# Mutations at a nanobody interface with a DUF1330 protein

Target, a DUF1330 domain-containing protein: MPLTFLLIARLPEGGAEAFDAYEDAVLPLLAEYGGRLERRVRSLDNRTEAHLVGFPGEQEFEAYRNDPRRAEHAHLLDRSGAAVELLPVRDLTSRNPPSGR

Starting nanobody: QVQLQESGGGLEQPGGSLRLSCATSGVDLSSRDTGWYRQAPGKQRELVATFFIAGLTLYADFVEGRFTISRDNAKNTVYLQMNGLRPEDTAVYYCHADRWGAARGDDWSYWGQGTQVTVSS

The site combined a hydrophobic patch (target Leu3, Phe5, Phe61, Leu86 and Pro88) with a polar helical face (Glu62, Arg65, Asn66 and Arg70). Nothing was made or assayed, so all structures and binding effects are predictions.

Numbering is sequential along each chain, not by an antibody scheme. Mutated residues belong to the nanobody, and their contact partners to the target. Each mutant was built on and compared with the reference, the best design up to that point.

## CDR2 and the neighboring loops

F52V/G101V changed Phe52, which packed on Phe5, Phe61, Leu86 and Pro88, and Gly101, which lay near Leu77 and Val84. Predicted affinity decreased sharply. No reliable pose emerged, perhaps because valine underfilled the patch or crowded the CDR3 loop.

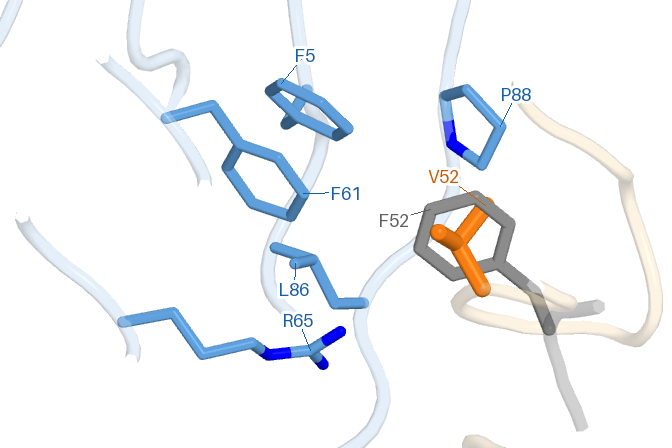
F52V overlaid on the earlier pose near Phe5, Phe61, Leu86 and Pro88, with the old side chain gray, the new one orange and target residues blue. Each close-up shows one of several predicted models, with close polar atoms joined by dashes; the text goes by what most predictions agree on, which may be fewer bonds.

A54S/R104G altered two peripheral residues: Ala54 grazed Glu85 and Leu87, and Arg104 grazed Asp78. Computed binding went up, and this mutant became the reference. Both positions remained marginal, while nanobody Trp100 gained packing on Arg70. The cause of the improvement was unclear.

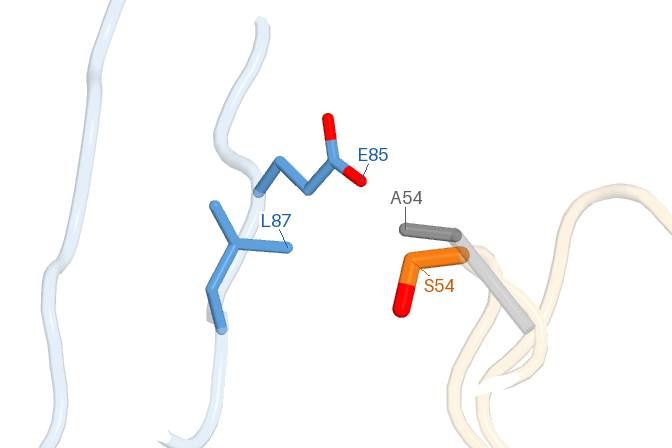
A54S beside target Glu85 and Leu87.

T50M/L58V replaced Thr50, hydrogen-bonded to Glu62, and Leu58, packed on Leu3 and Phe61. Predicted affinity was essentially unchanged, so the reference stayed. Met50 packed on Phe61 and Arg65, and Val58 on Leu3 and Pro88. This packing may have offset the hydrogen bonds to Glu62 lost by position 50 and nanobody Tyr37.

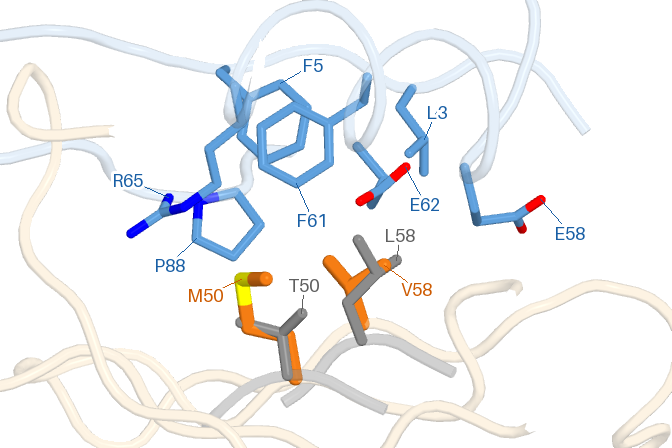
T50M and L58V among target Leu3, Phe61, Glu62, Arg65 and Pro88.

D33G/F52W removed the salt bridge from Asp33 to Arg65 and enlarged Phe52 on the hydrophobic patch. The calculation strongly disfavored the pair and gave no dependable pose. Either the missing charge or the bulkier ring could have been responsible.

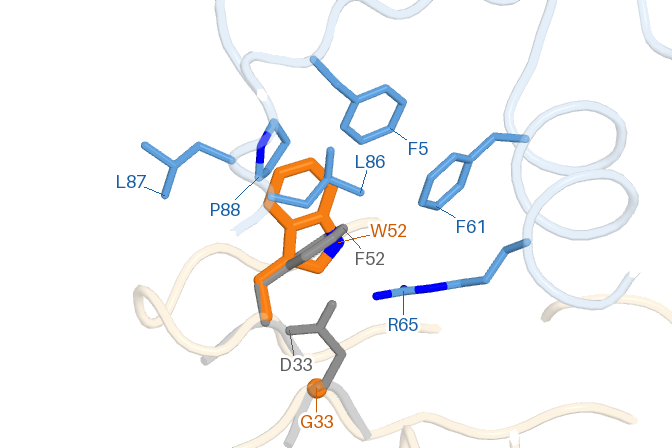
F52W and D33G overlaid on the earlier pose near target Phe5, Phe61, Arg65 and Leu86.

## CDR3 and the helical face

I53R/D98Y changed Ile53, barely in reach of Glu85, and Asp98, which formed a salt bridge with Arg65. The predicted effect was positive, and both mutations were carried forward. Arg53 hydrogen-bonded to the Val84 backbone, while Tyr98 packed on Arg65 and hydrogen-bonded to Arg70. Tyrosine plausibly suited this spot by offering one arginine a flat ring and the other a polar group.

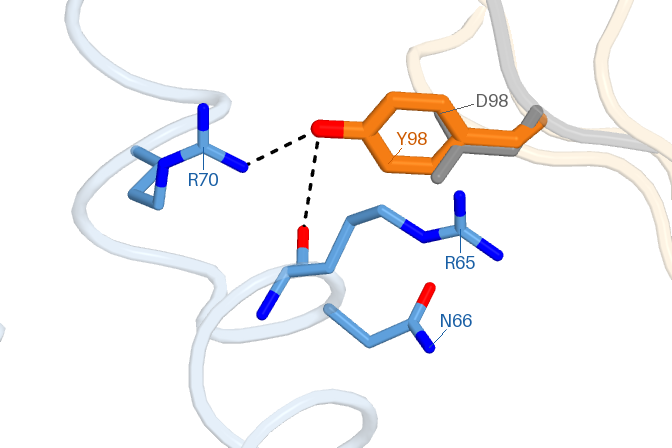
D98Y with target Arg65, Asn66 and Arg70.

In Y59H/G104R/W108I, Tyr59 and Gly104 had no stable contacts, whereas Trp108 packed on Arg70, Ala71 and Ala74 and hydrogen-bonded to the Arg65 backbone. Computed binding went up substantially, making this the reference. Ile108 touched only Ala71, and His59 and the restored Arg104 made no lasting contact. Nanobody Trp100 gained packing on Phe61 as Leu58 lost it. A smaller residue 108 may have let CDR3 settle better, but the contacts did not establish this.

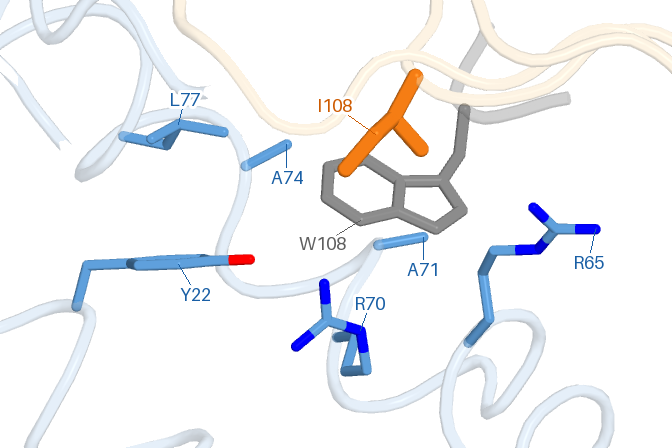
W108I near target Arg65, Arg70, Ala71 and Ala74.

R53N/G101M replaced Arg53, now only brushing Val84 and Glu85, and Gly101, close to Leu77, Asp78, Ala82 and Val84. The predicted effect was strongly negative. Asn53 lost touch with the target, although Met101 packed on Leu77. The loop may have needed glycine's small size or backbone freedom more than added packing.

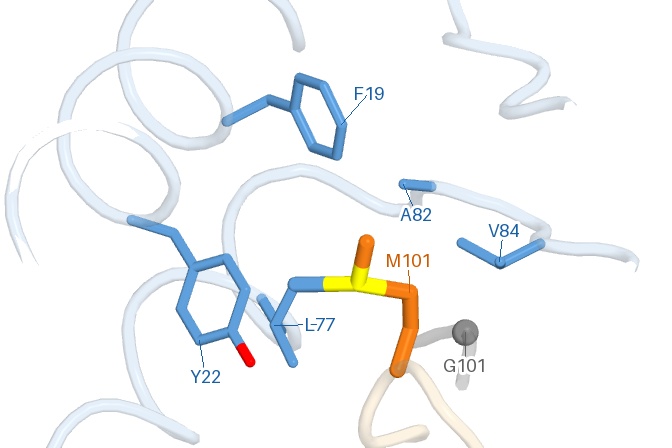
G101M near target Leu77, Ala82 and Val84.

Y98N/I108R exchanged Tyr98, which engaged Arg65 and Arg70, and Ile108, which rested on Ala71. Computed binding went down steeply. Asn98 only skimmed Arg65 and Asn66, and Arg108 found no steady partner. Hydrogen bonds from nanobody Tyr37 to Arg65 and His96 to Asn66 also vanished, suggesting a wider loosening along the helix.

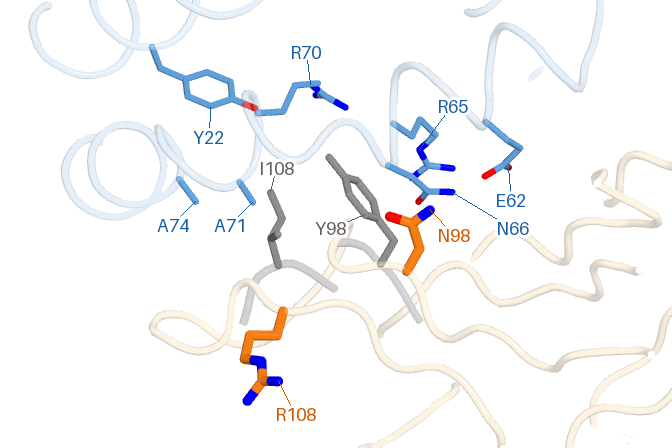
Y98N and I108R facing target Arg65, Asn66, Arg70 and Ala71.

Y98D/G101F took the tyrosine away from Arg65 and Arg70 and put a ring at the lightly contacting Gly101. Predicted affinity decreased greatly. Asp98 formed a salt bridge with Arg65, and Phe101 packed on Arg65 and Leu86, but the same Tyr37 and His96 bonds were lost. The new contacts apparently came at the expense of the existing fit.

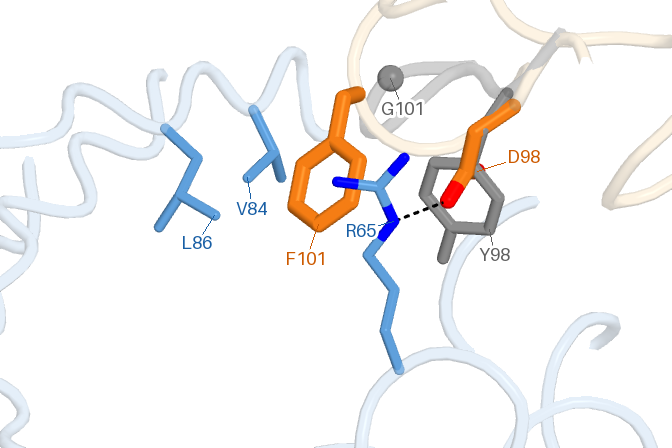
G101F and Y98D near target Arg65, Val84 and Leu86, with the old binder overlaid on the new pose.

## The hydrophobic patch and its border

F52Y/S109I added a hydroxyl to Phe52 on the patch and replaced Ser109, which grazed Asn66. The pair was heavily disfavored by the calculation. Tyr52 kept Leu86 and Pro88 but lost Phe5 and Phe61, while Ile109 remained marginal. Nanobody Tyr98 also switched its hydrogen bond from Arg70 to Glu62. The hydroxyl was probably a poor match for the nonpolar surface.

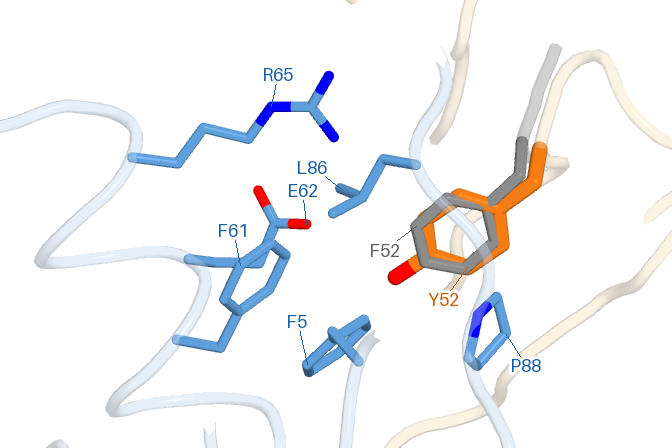
F52Y among target Phe5, Phe61, Leu86 and Pro88.

T50R/W100L changed Thr50, hydrogen-bonded to Glu62 and Arg65, and Trp100, which packed on Phe61, Arg65, Arg70, Val84 and Leu86. Computed binding went down. Arg50 formed a salt bridge with Glu62 but sat near the like-charged Arg65, and Leu100 retained only Val84 and Leu86. Repulsion and lost packing may have outweighed the gains, which included a salt bridge from nanobody Arg53 to Glu85.

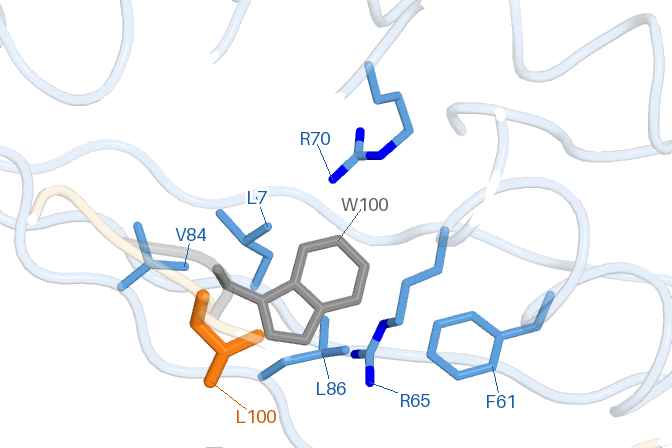
W100L among target Phe61, Arg65, Arg70, Val84 and Leu86.

F52Y/Y98F/I108T altered Phe52 on the patch, Tyr98 against the two arginines, and Ile108 on Ala71. The predicted effect was markedly negative. Tyr52 held only Pro88, Phe98 packed on Arg65 without bonding to Arg70, and Thr108 disengaged. Nanobody Asp33 lost its salt bridge as well. Each mutation shed contacts, so all three could have contributed.

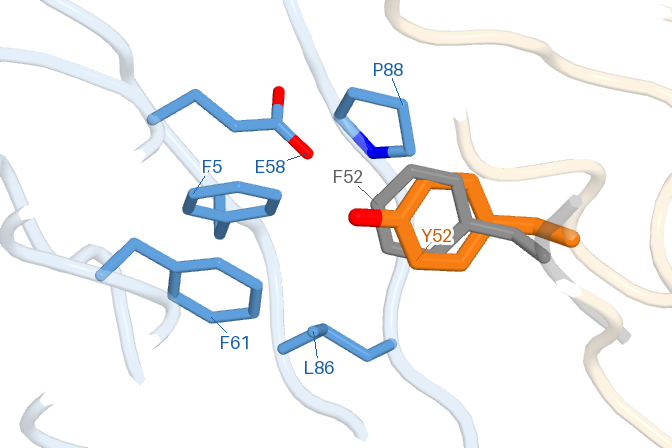
F52Y near target Phe5, Phe61, Leu86 and Pro88.

T50V/F52I/R53L placed aliphatic residues at Thr50, which bonded to Glu62 and Arg65, at Phe52 on the patch, and at Arg53 beside Val84 and Glu85. Predicted affinity showed a large decrease. Val50 could not hydrogen-bond, Ile52 reached only Pro88, and Leu53 made no stable contact. CDR2 seemed to have given up polar bonds without any compensating packing.

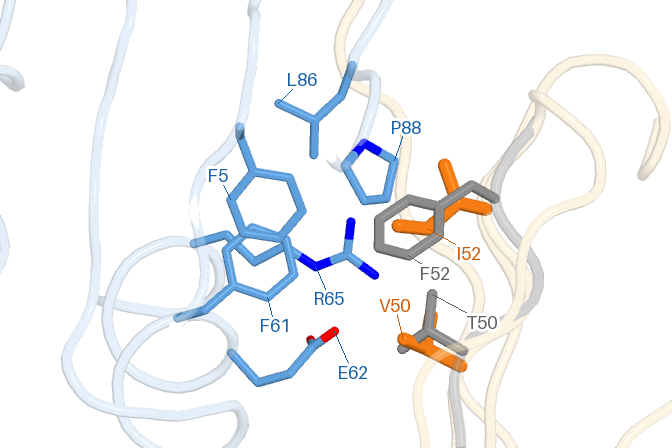
F52I and T50V near target Phe5, Phe61, Glu62, Arg65 and Pro88.

## The edges of the site and the CDR3 tip

L58F/A103V enlarged Leu58, packed on target Leu3 and Glu58, and Ala103, which made a backbone hydrogen bond with Asp78. The calculation disfavored this mutant by a wide margin. Phe58 kept the same partners, whereas Val103 lost the bond, as did nanobody Tyr37 with Arg65. Valine's branching may have disturbed the loop, though the ring at 58 could also have contributed.

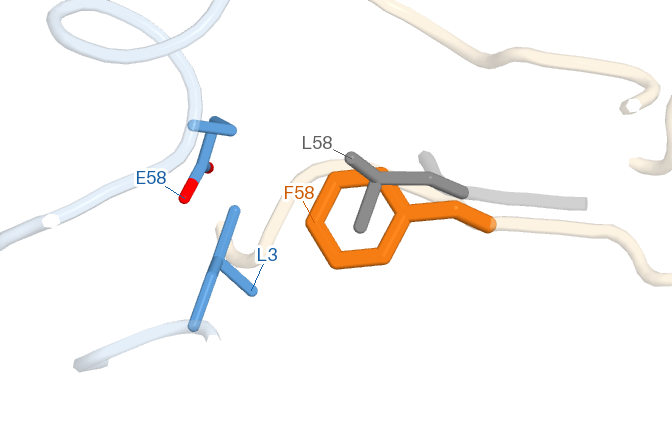
L58F against target Leu3 and Glu58.

F52M/W100M/A102Y replaced the broadly packed Phe52 and Trp100, along with Ala102, which lay on Asp78, Gly81 and Ala82 and paired with the Ala82 backbone. Computed binding went down considerably. Met52 lost Phe61, Met100 touched only Leu77 and Val84, and Tyr102 moved to Ala74 without the backbone bond. Flexible methionines likely replaced the rings poorly, and tyrosine may have been too large for the tip.

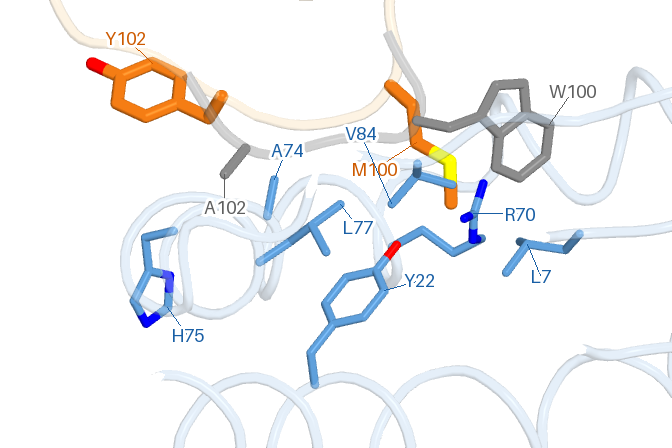
W100M and A102Y near target Arg70, Ala74, Leu77 and Val84.

S31K/S54A/Y98D changed Ser31, which had no steady contact, Ser54, near Glu85 and Leu87, and Tyr98, on Arg65 and Arg70. The predicted effect was again strongly negative. Lys31 and Ala54 contacted no more than their predecessors. Asp98 formed a salt bridge with Arg65, but the Arg70 bond disappeared, along with the Tyr37–Arg65 and His96–Asn66 bonds. Loss of the tyrosine was therefore the likeliest cause.

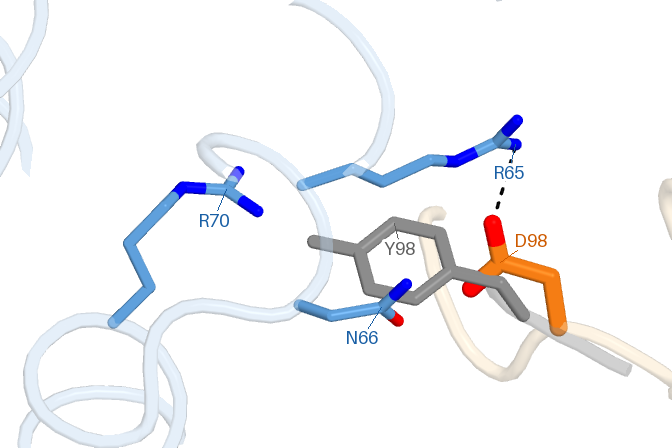
Y98D with target Arg65, Asn66 and Arg70.

## What the predictions favor

The best design carried I53R/A54S/Y59H/D98Y/W108I. Its interface was modelled with confidence, and its predicted affinity was far above that of the start.

Final nanobody: QVQLQESGGGLEQPGGSLRLSCATSGVDLSSRDTGWYRQAPGKQRELVATFFRSGLTLHADFVEGRFTISRDNAKNTVYLQMNGLRPEDTAVYYCHAYRWGAARGDDISYWGQGTQVTVSS

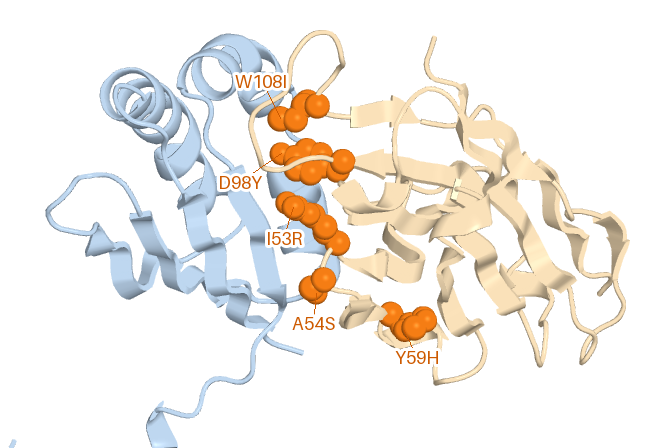
The final complex, with the target pale blue, the nanobody pale orange and side chains differing from the start as orange spheres.

No mutation was tested alone, so individual preferences are inferences. The predictions favored two aromatic anchors in the nanobody: Phe52 on the hydrophobic patch, and Trp100 spanning Phe61, Arg65, Arg70, Val84 and Leu86. Along the helical face, they favored Tyr98 against both arginines and the compact, nonpolar Ile108 on Ala71. Nanobody Asp33, Tyr37, Thr50 and His96 supplied polar partners for target Glu62, Arg65 and Asn66, although T50M was tolerated alongside L58V. At the CDR3 tip, the small Gly101, Ala102 and Ala103 appeared to allow backbone hydrogen bonds with target Asp78 and Ala82.

The calculation disfavored every mutant that replaced Phe52, Trp100 or Tyr98, enlarged positions 101–103, or put a polar residue in place of Ile108. Those are the changes to avoid, even where they offer a new salt bridge or extra packing.